The target was 3-hydroxyacyl-CoA dehydrogenase from Cryobacterium roopkundense, possibly a single domain of it.

Target sequence: MSLAAHVHHSEQEAPLWEALGMPDPAPMARNLARCAVEALAGAREPEELARWVTDAVYHRILHRALISARARAMTGRPAGRPVIGMGSVWLCEPRPGIVEASVVVHTSKRVLAVALRIEATGTRWRASVIGVL

Starting minibinder: NDKDMEELEEEIREGKAVVEHLLEAMRDMTEPKQYKNFASVYEVAKEDLAALLEEMERRKAAQ

Predicted starting complex, target first:
Amino acid sequence: MSLAAHVHHSEQEAPLWEALGMPDPAPMARNLARCAVEALAGAREPEELARWVTDAVYHRILHRALISARARAMTGRPAGRPVIGMGSVWLCEPRPGIVEASVVVHTSKRVLAVALRIEATGTRWRASVIGVL
Amino acid sequence: NDKDMEELEEEIREGKAVVEHLLEAMRDMTEPKQYKNFASVYEVAKEDLAALLEEMERRKAAQ
């Protein structure tokens, strides 16, 4: 299994994000997927994602992380230090300023898929959907 | 366990939203490789949601 992330862009066209003068969204998709998985495991403060996501996404991640922390406290277990391997990144641009992404994340317990929607907000990207499967 | 029930309800709500999102996103995907990848993610999301719904039914039957 390759530990290096593999990115799957559209093959036949110039990317729409280039025409908008936006940076390649793949590194952000990968980084947000890692950060979300780490936040849910208790290994990262959810506030570290706040500037890269919508308020709705931030509060959902915060809420999920608090539930997980409460469950760990009830069993006396500390926050995990997950060994995370980043897998493939798939991107699709259904229209200008919208990126649909899926990111494979390998953990010691299982392989996760993270679904993201990343939207242009002015001159920068923000994630408006993050689902950890 | 009431705490577990609220957590399960939240996970079901989130799972439904993710399934709906993926289905909507796939409607605009024209490249076969991209579509196939997101379709596999959608199937995983549906399987996860189905498992949560089955767990909810088990808990209701035990009450």

All structures and effects described here were predicted by computation, and none was measured experimentally.

Trial 1 made three substitutions in the binder: E14M, A25Q and N37H. In the first helix, Glu14 had formed a salt bridge with target Arg64, and Ala25 had rested against target Glu100. In the second, Asn37 had touched target Trp90 and hydrogen-bonded to Ser102. The variant scored far below the starting design, which remained the reference, or best design so far. It had no reliable predicted pose, so the lost charge pair was only one possible cause.

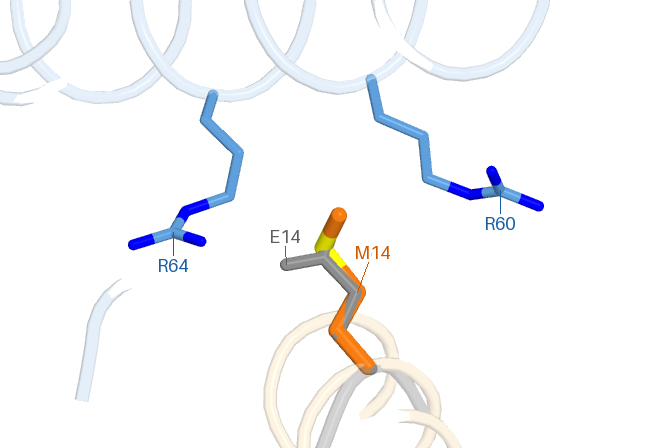
E14M is overlaid on the reference pose near Arg60 and Arg64, with the old side chain gray, the new one orange and target residues blue, as in every close-up. Here and below, any dashes link polar atoms that lie close in one sampled model; the description keeps to bonds found in a majority of the models.

Trial 2 combined D28W, M29Y and Q34L. Asp28 had paired with target Arg95 and touched Pro94, while Met29, in the connecting loop, had lain against target Cys92 and Glu100. Gln34 had touched target Trp90 and hydrogen-bonded to the backbone of His8, His9 and Leu91. This design fell far below the reference and could not be placed with confidence. Leucine cannot make those side-chain hydrogen bonds, and two new aromatic rings may have crowded the loop.

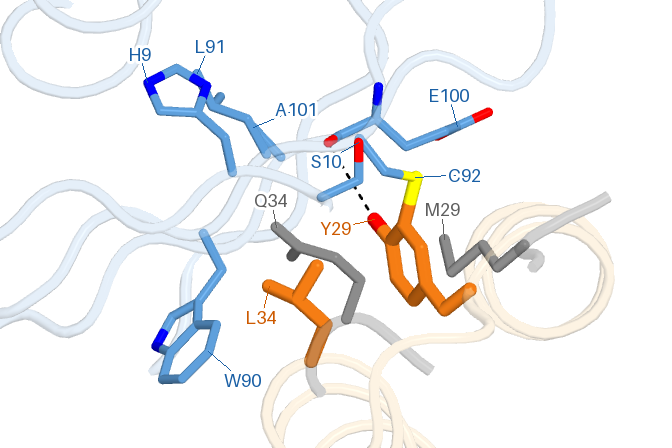
Q34L and M29Y are shown with target His9, Trp90, Leu91, Cys92 and Glu100.

In trial 3, D4T changed the binder's N-terminal loop and R27A its first helix. Neither old residue had made a steady target contact. The pair scored above the reference and replaced it. Thr4 now packed against target Ala71, while Ala27 made no lasting contact. Elsewhere, binder Glu14 gained a salt bridge to Arg60, and Asp28 left Pro94. Threonine's methyl group plausibly suited the small nonpolar alanine better than a carboxylate did, although neither substitution was tested alone.

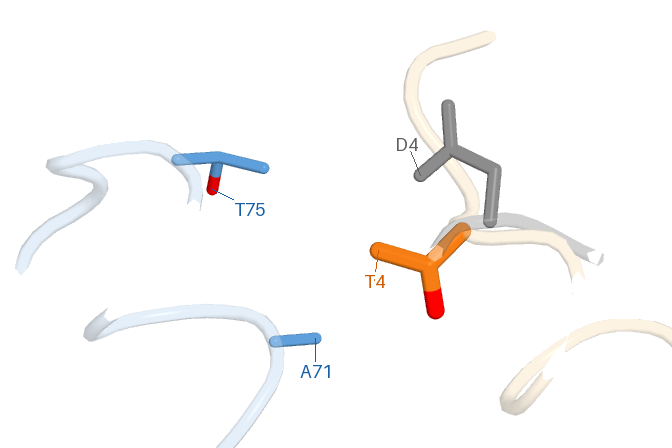
D4T is shown near target Ala71 and Thr75, with the old binder overlaid on the new pose.

Trial 4 paired E10D with F38M. Glu10 had lain against target Arg64 and Ile67, and Phe38, in the second helix, had covered target Trp90, Glu100, Ala101 and Ser102. The result was about level with the reference, and neither substitution was kept. Asp10 retained both neighbours and formed salt bridges to Arg60 and Arg64, whereas Met38 only grazed Glu100. Better charge pairing may have offset the loss of the ring's broad packing.

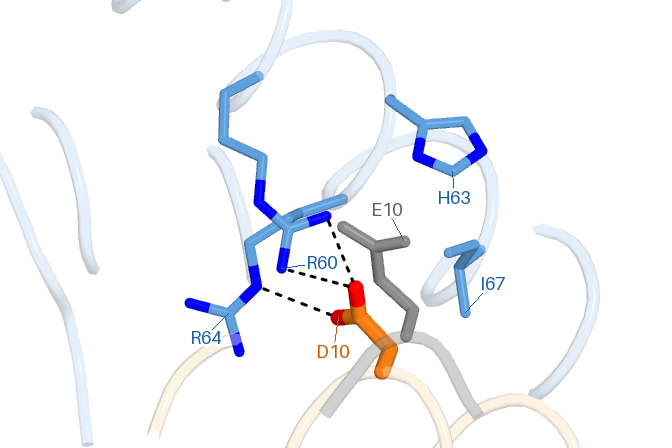
E10D is shown with target Arg60, His63, Arg64 and Ile67.

Trial 5 introduced E10Y, V18I and D28Q. Glu10 had touched target Arg64 and Ile67, Val18 had touched Gly131 and Leu133, and Asp28 had paired with Arg95. The variant scored much like the reference, which stayed. Tyr10 added packing on His63 and a hydrogen bond to the Arg60 backbone. Ile18 kept only Gly131, Gln28 touched Pro94, and binder Glu14 lost its bridge to Arg60. Added packing apparently balanced lost electrostatic contacts.

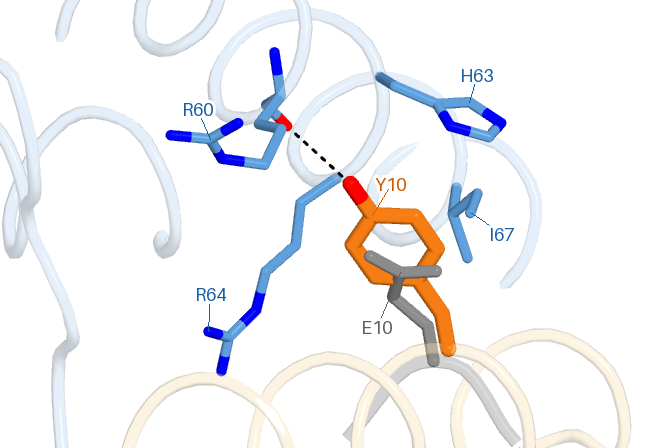
E10Y is shown beside target Arg60, His63, Arg64 and Ile67.

Trial 6 tested E7Q and A17S, both in the first helix. Glu7 had packed on target Ile67 and Ala71 and formed a salt bridge with Arg77; Ala17 had no regular partner. The design scored neither clearly above nor below the reference and was set aside. Gln7 preserved the packing without the bridge, and Ser17 found no steady contact. A side chain of similar shape seemed sufficient at position 7.

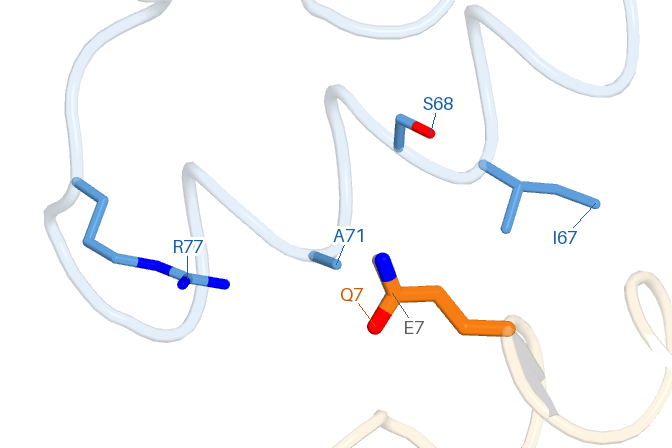
E7Q is shown with target Ile67, Ser68, Ala71 and Arg77.

Trial 7 brought together E10K, V18I and Q34D. Glu10 had contacted target Arg64 and Ile67, and Val18 had contacted Gly131 and Leu133. Gln34 had hydrogen-bonded to the target backbone while touching Trp90 and Cys92. The combination scored far below the reference and gave no dependable pose. Since Ile18 had been tolerated in trial 5, the other two were likelier causes. Lysine put a positive charge near target arginines, and aspartate is shorter than glutamine and lacks its hydrogen-bond donor.

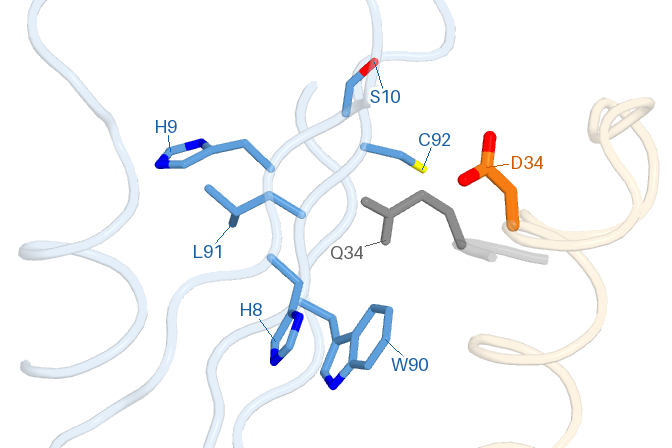
Q34D is overlaid on the reference pose near target His8, His9, Trp90, Leu91 and Cys92.

Trial 8 made D28R and M29R. Asp28 had paired with target Arg95, and Met29 had packed on Cys92 and Glu100. Together they put the design far below the reference. Arg28 formed a salt bridge with Glu100 but sat close to the similarly charged Arg117, and Arg29 kept only Cys92. Binder Glu31 and Lys33 also lost contacts near the target's N-terminus. Repulsion and a disturbed loop probably outweighed the gains, which included a bridge from binder Asp48 to Arg110.

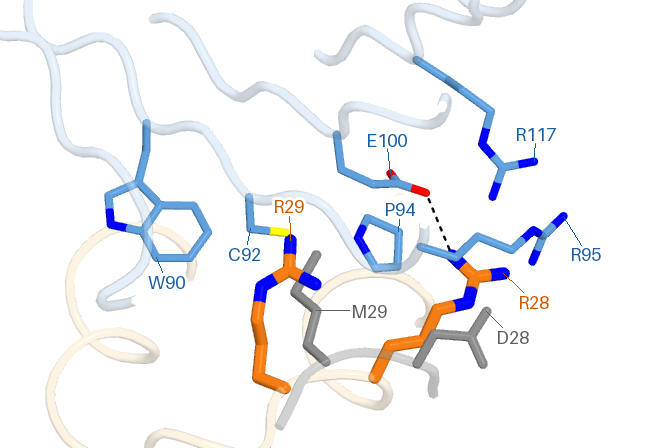
M29R and D28R are shown with target Cys92, Arg95, Glu100 and Arg117.

Trial 9 comprised E11N, Q34N and N37Y. Glu11 had no steady contact, and Asn37 had touched target Trp90. Gln34 had packed on Trp90 and Cys92 and bonded to the backbone of His8, His9 and Leu91. Scoring above the reference, this variant took its place. Asn34 hydrogen-bonded to Trp90 and touched Cys92, Tyr37 lay against Trp90 and Ser102, and Asn11 made no regular contact. The shorter amide and the added ring may have fitted this strand surface better, but their contributions could not be separated.

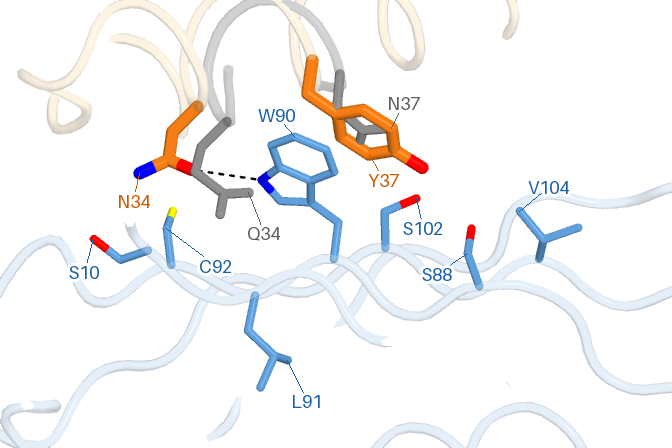
Q34N and N37Y are shown with target Trp90, Leu91, Cys92 and Ser102.

Trial 10 applied A25V, D28G and Y37N. Ala25 had touched target Glu100, Asp28 had engaged Pro94 and Arg95, and Tyr37 had packed on Trp90 and Ser102. The design came in below the reference. Val25 still touched Glu100, but Gly28 had no steady partner, Asn37 kept only Trp90, and binder Asn34 lost its contacts. Thinner packing was a plausible cause, as was glycine's tendency to loosen a helix.

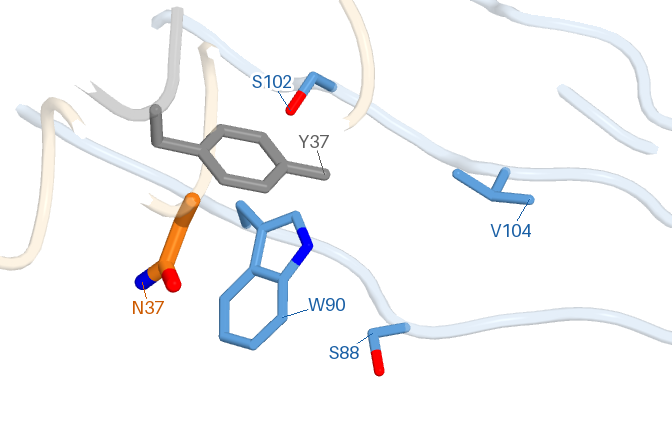
Y37N is shown near target Ser88, Trp90, Ser102 and Val104.

In trial 11, the substitutions were E10F and D28N. Glu10 had by now formed a salt bridge with target Arg60 as well as touching Arg64 and Ile67, while Asp28 had engaged Pro94 and Arg95. This pair scored below the reference. Phe10 packed on His63, Arg64 and Ile67, and Asn28 only brushed its former partners. Binder Glu7 also lost its bridge to Arg77. Unlike tyrosine in trial 5, phenylalanine offered no side-chain hydrogen bond, which may have left the lost salt bridges uncompensated.

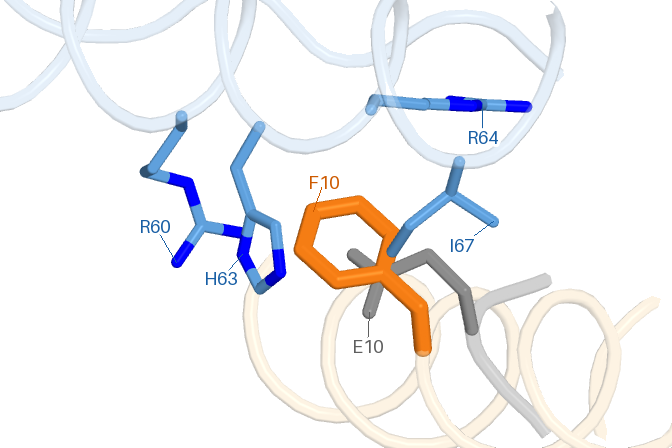
E10F is shown with target Arg60, His63, Arg64 and Ile67.

Trial 12 joined E7R with F38L. Glu7 had touched target Ala71 and paired with Arg77, and Phe38 had spread across Trp90, Cys92, Glu100, Ala101 and Ser102. The variant landed far below the reference, with no trustworthy pose. Neutralizing position 7 and replacing Phe38 with methionine had each been tolerated in earlier variants. Here, a positive charge facing Arg77 may have been repelled, or branched leucine may have fitted the ring's site poorly.

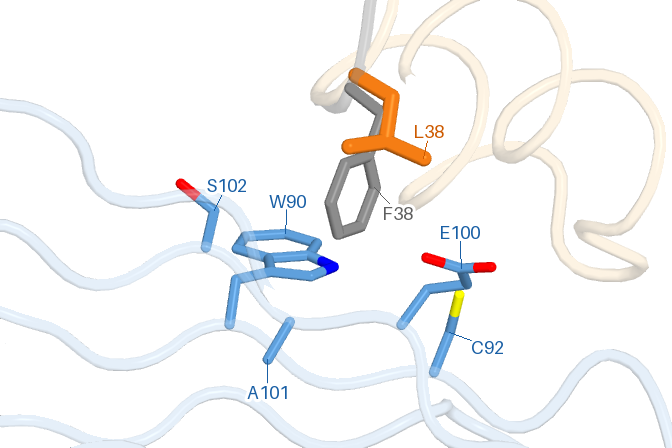
F38L is overlaid on the reference pose with target Trp90, Cys92, Glu100, Ala101 and Ser102.

Trial 13 made E10N, E14Y and Y37I. Glu10 had paired with target Arg60 and touched Arg64 and Ile67. Glu14 had bridged to both arginines and bonded to the Val132 backbone, while Tyr37 had covered Trp90 and Ser102. The design scored far below the reference, and its placement was uncertain. Removing both acids facing the arginine pair was a plausible cause, though isoleucine beside Trp90 could also have contributed.

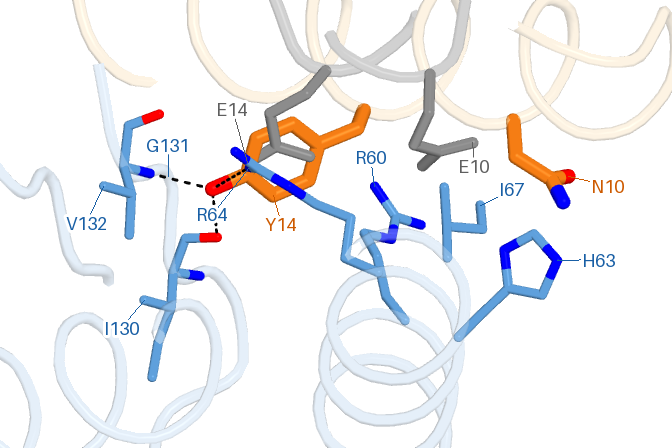
E14Y and E10N are shown with target Arg60, Arg64, Ile67 and Val132.

Trial 14 tried T4L, E6Q and H21E. Thr4 had touched target Ala71 and Met74, and Glu6 had packed on Ile67 and formed a salt bridge with Arg70. His21 had hydrogen-bonded to Glu100 and packed on Arg117 and Val129. The outcome was far below the reference, without a credible pose. Glu21 would have set one carboxylate against another, a likely penalty, but the lost charge at position 6 and the extra bulk at 4 were also candidates.

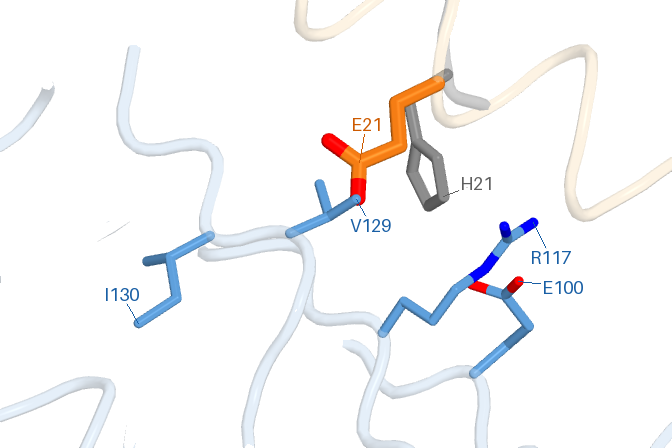
H21E is overlaid on the reference pose near target Glu100, Arg117 and Val129.

Trial 15 combined A17R and D48N. Ala17 had no steady contact, and Asp48, in the second helix, had only skimmed target Arg110 and Leu133. The variant scored on a par with the reference and was not kept. Asn48 hydrogen-bonded to the backbone of Val111 and Leu133 and packed on Leu133. Arg17 touched Arg60, bringing like charges together, which may have cancelled a benefit from the new hydrogen bonds.

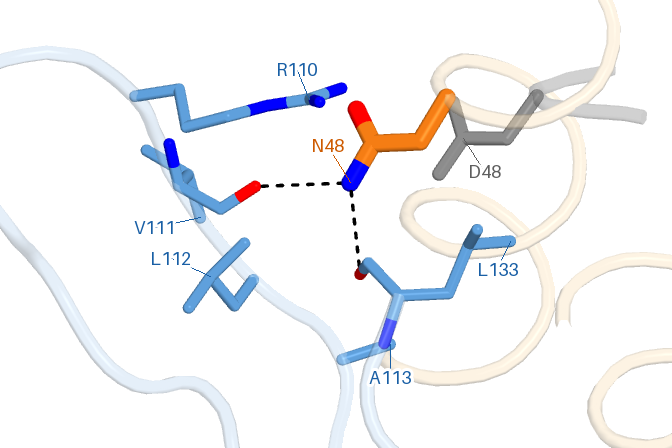
D48N is shown with target Arg110, Val111 and Leu133.

Trial 16 paired Y37N with D48N. Tyr37 had lain on target Trp90 and Ser102, and Asp48 had made only slight contact with Arg110 and Leu133. This design scored above the reference and succeeded it. Asn48 again bonded to the backbone of Val111 and Leu133, while Asn37 touched only Trp90. Binder Glu7 gained Ile67 and Ser68, Leu22 gained Ala115, and Asp28 lost Pro94 and Arg95. Unlike aspartate, asparagine can both donate and accept side-chain hydrogen bonds, which probably suited the exposed backbone, although D48N was never tested alone.

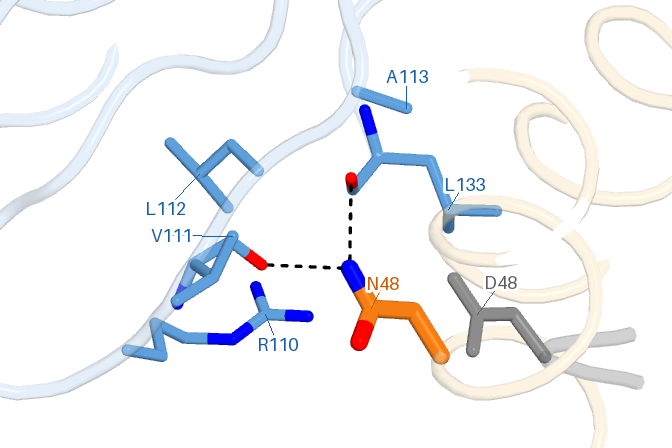
D48N is shown beside target Val111, Leu112, Ala113 and Leu133.

Trial 17 made D2Q and E14Y. Asp2 had touched target Arg77 and hydrogen-bonded to it through the backbone. Glu14 had paired with Arg64 and bonded to the Val132 backbone. The design scored roughly even with the reference, which was retained. Gln2 kept only the packing. Tyr14 lay against Arg60, Arg64 and Gly131 and bonded to the Ile130 backbone, apparently making up for the lost bridge. Tyrosine at 14 was therefore unlikely to explain trial 13 by itself.

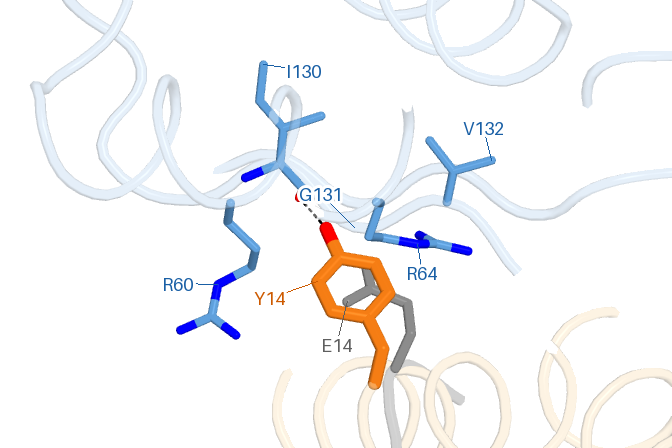
E14Y is shown with target Arg60, Arg64, Ile130, Gly131 and Val132.

The best design overall came from trial 16. It carried D4T, E11N, R27A, Q34N and D48N, scored far above the start and had a confidently predicted interface.

Final sequence: NDKTMEELEENIREGKAVVEHLLEAMADMTEPKNYKNFASVYEVAKENLAALLEEMERRKAAQ

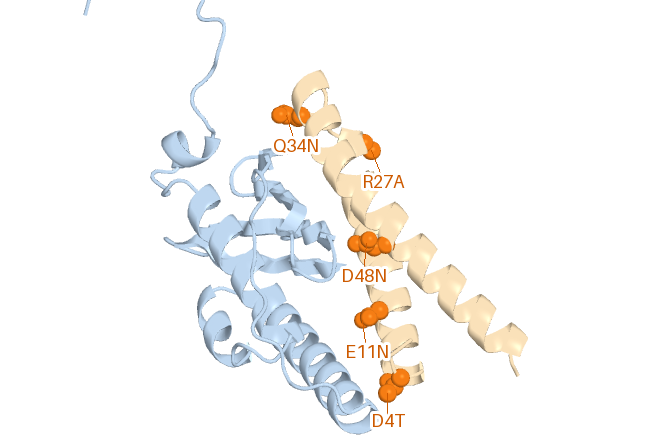
The final complex shows the target in pale blue, the binder in pale orange and side chains that differ from the start as orange spheres.

The predictions favored an acidic face on the binder's first helix, with Glu6, Glu7 and Glu14 meeting target Arg70, Arg77 and Arg64, and Glu10 packing on Arg64 and Ile67. Glutamine at 7, or a hydrogen-bonding tyrosine at 10 or 14, was tolerated but brought no clear gain. Small Thr4 suited Ala71 and Met74, and His21 supplied a hydrogen-bonding ring between Glu100, Arg117 and Val129.

Across the target's strands, the modelled interface relied on nonpolar packing from binder Val18, Leu22, Ala25, Met29, Phe38, Val41 and Val44, with Phe38 covering the broadest patch. Asn37 touched Trp90, and the predictions favored a neutral amide at 48 for the backbone of Val111 and Leu133. Designs fared poorly with positive charges at 7, 10 or 28 and 29, an acid at 21, leucine or aspartate at 34, or both acids removed from 10 and 14. Each of these came with other substitutions, so they are predicted risks whose individual costs remain unknown.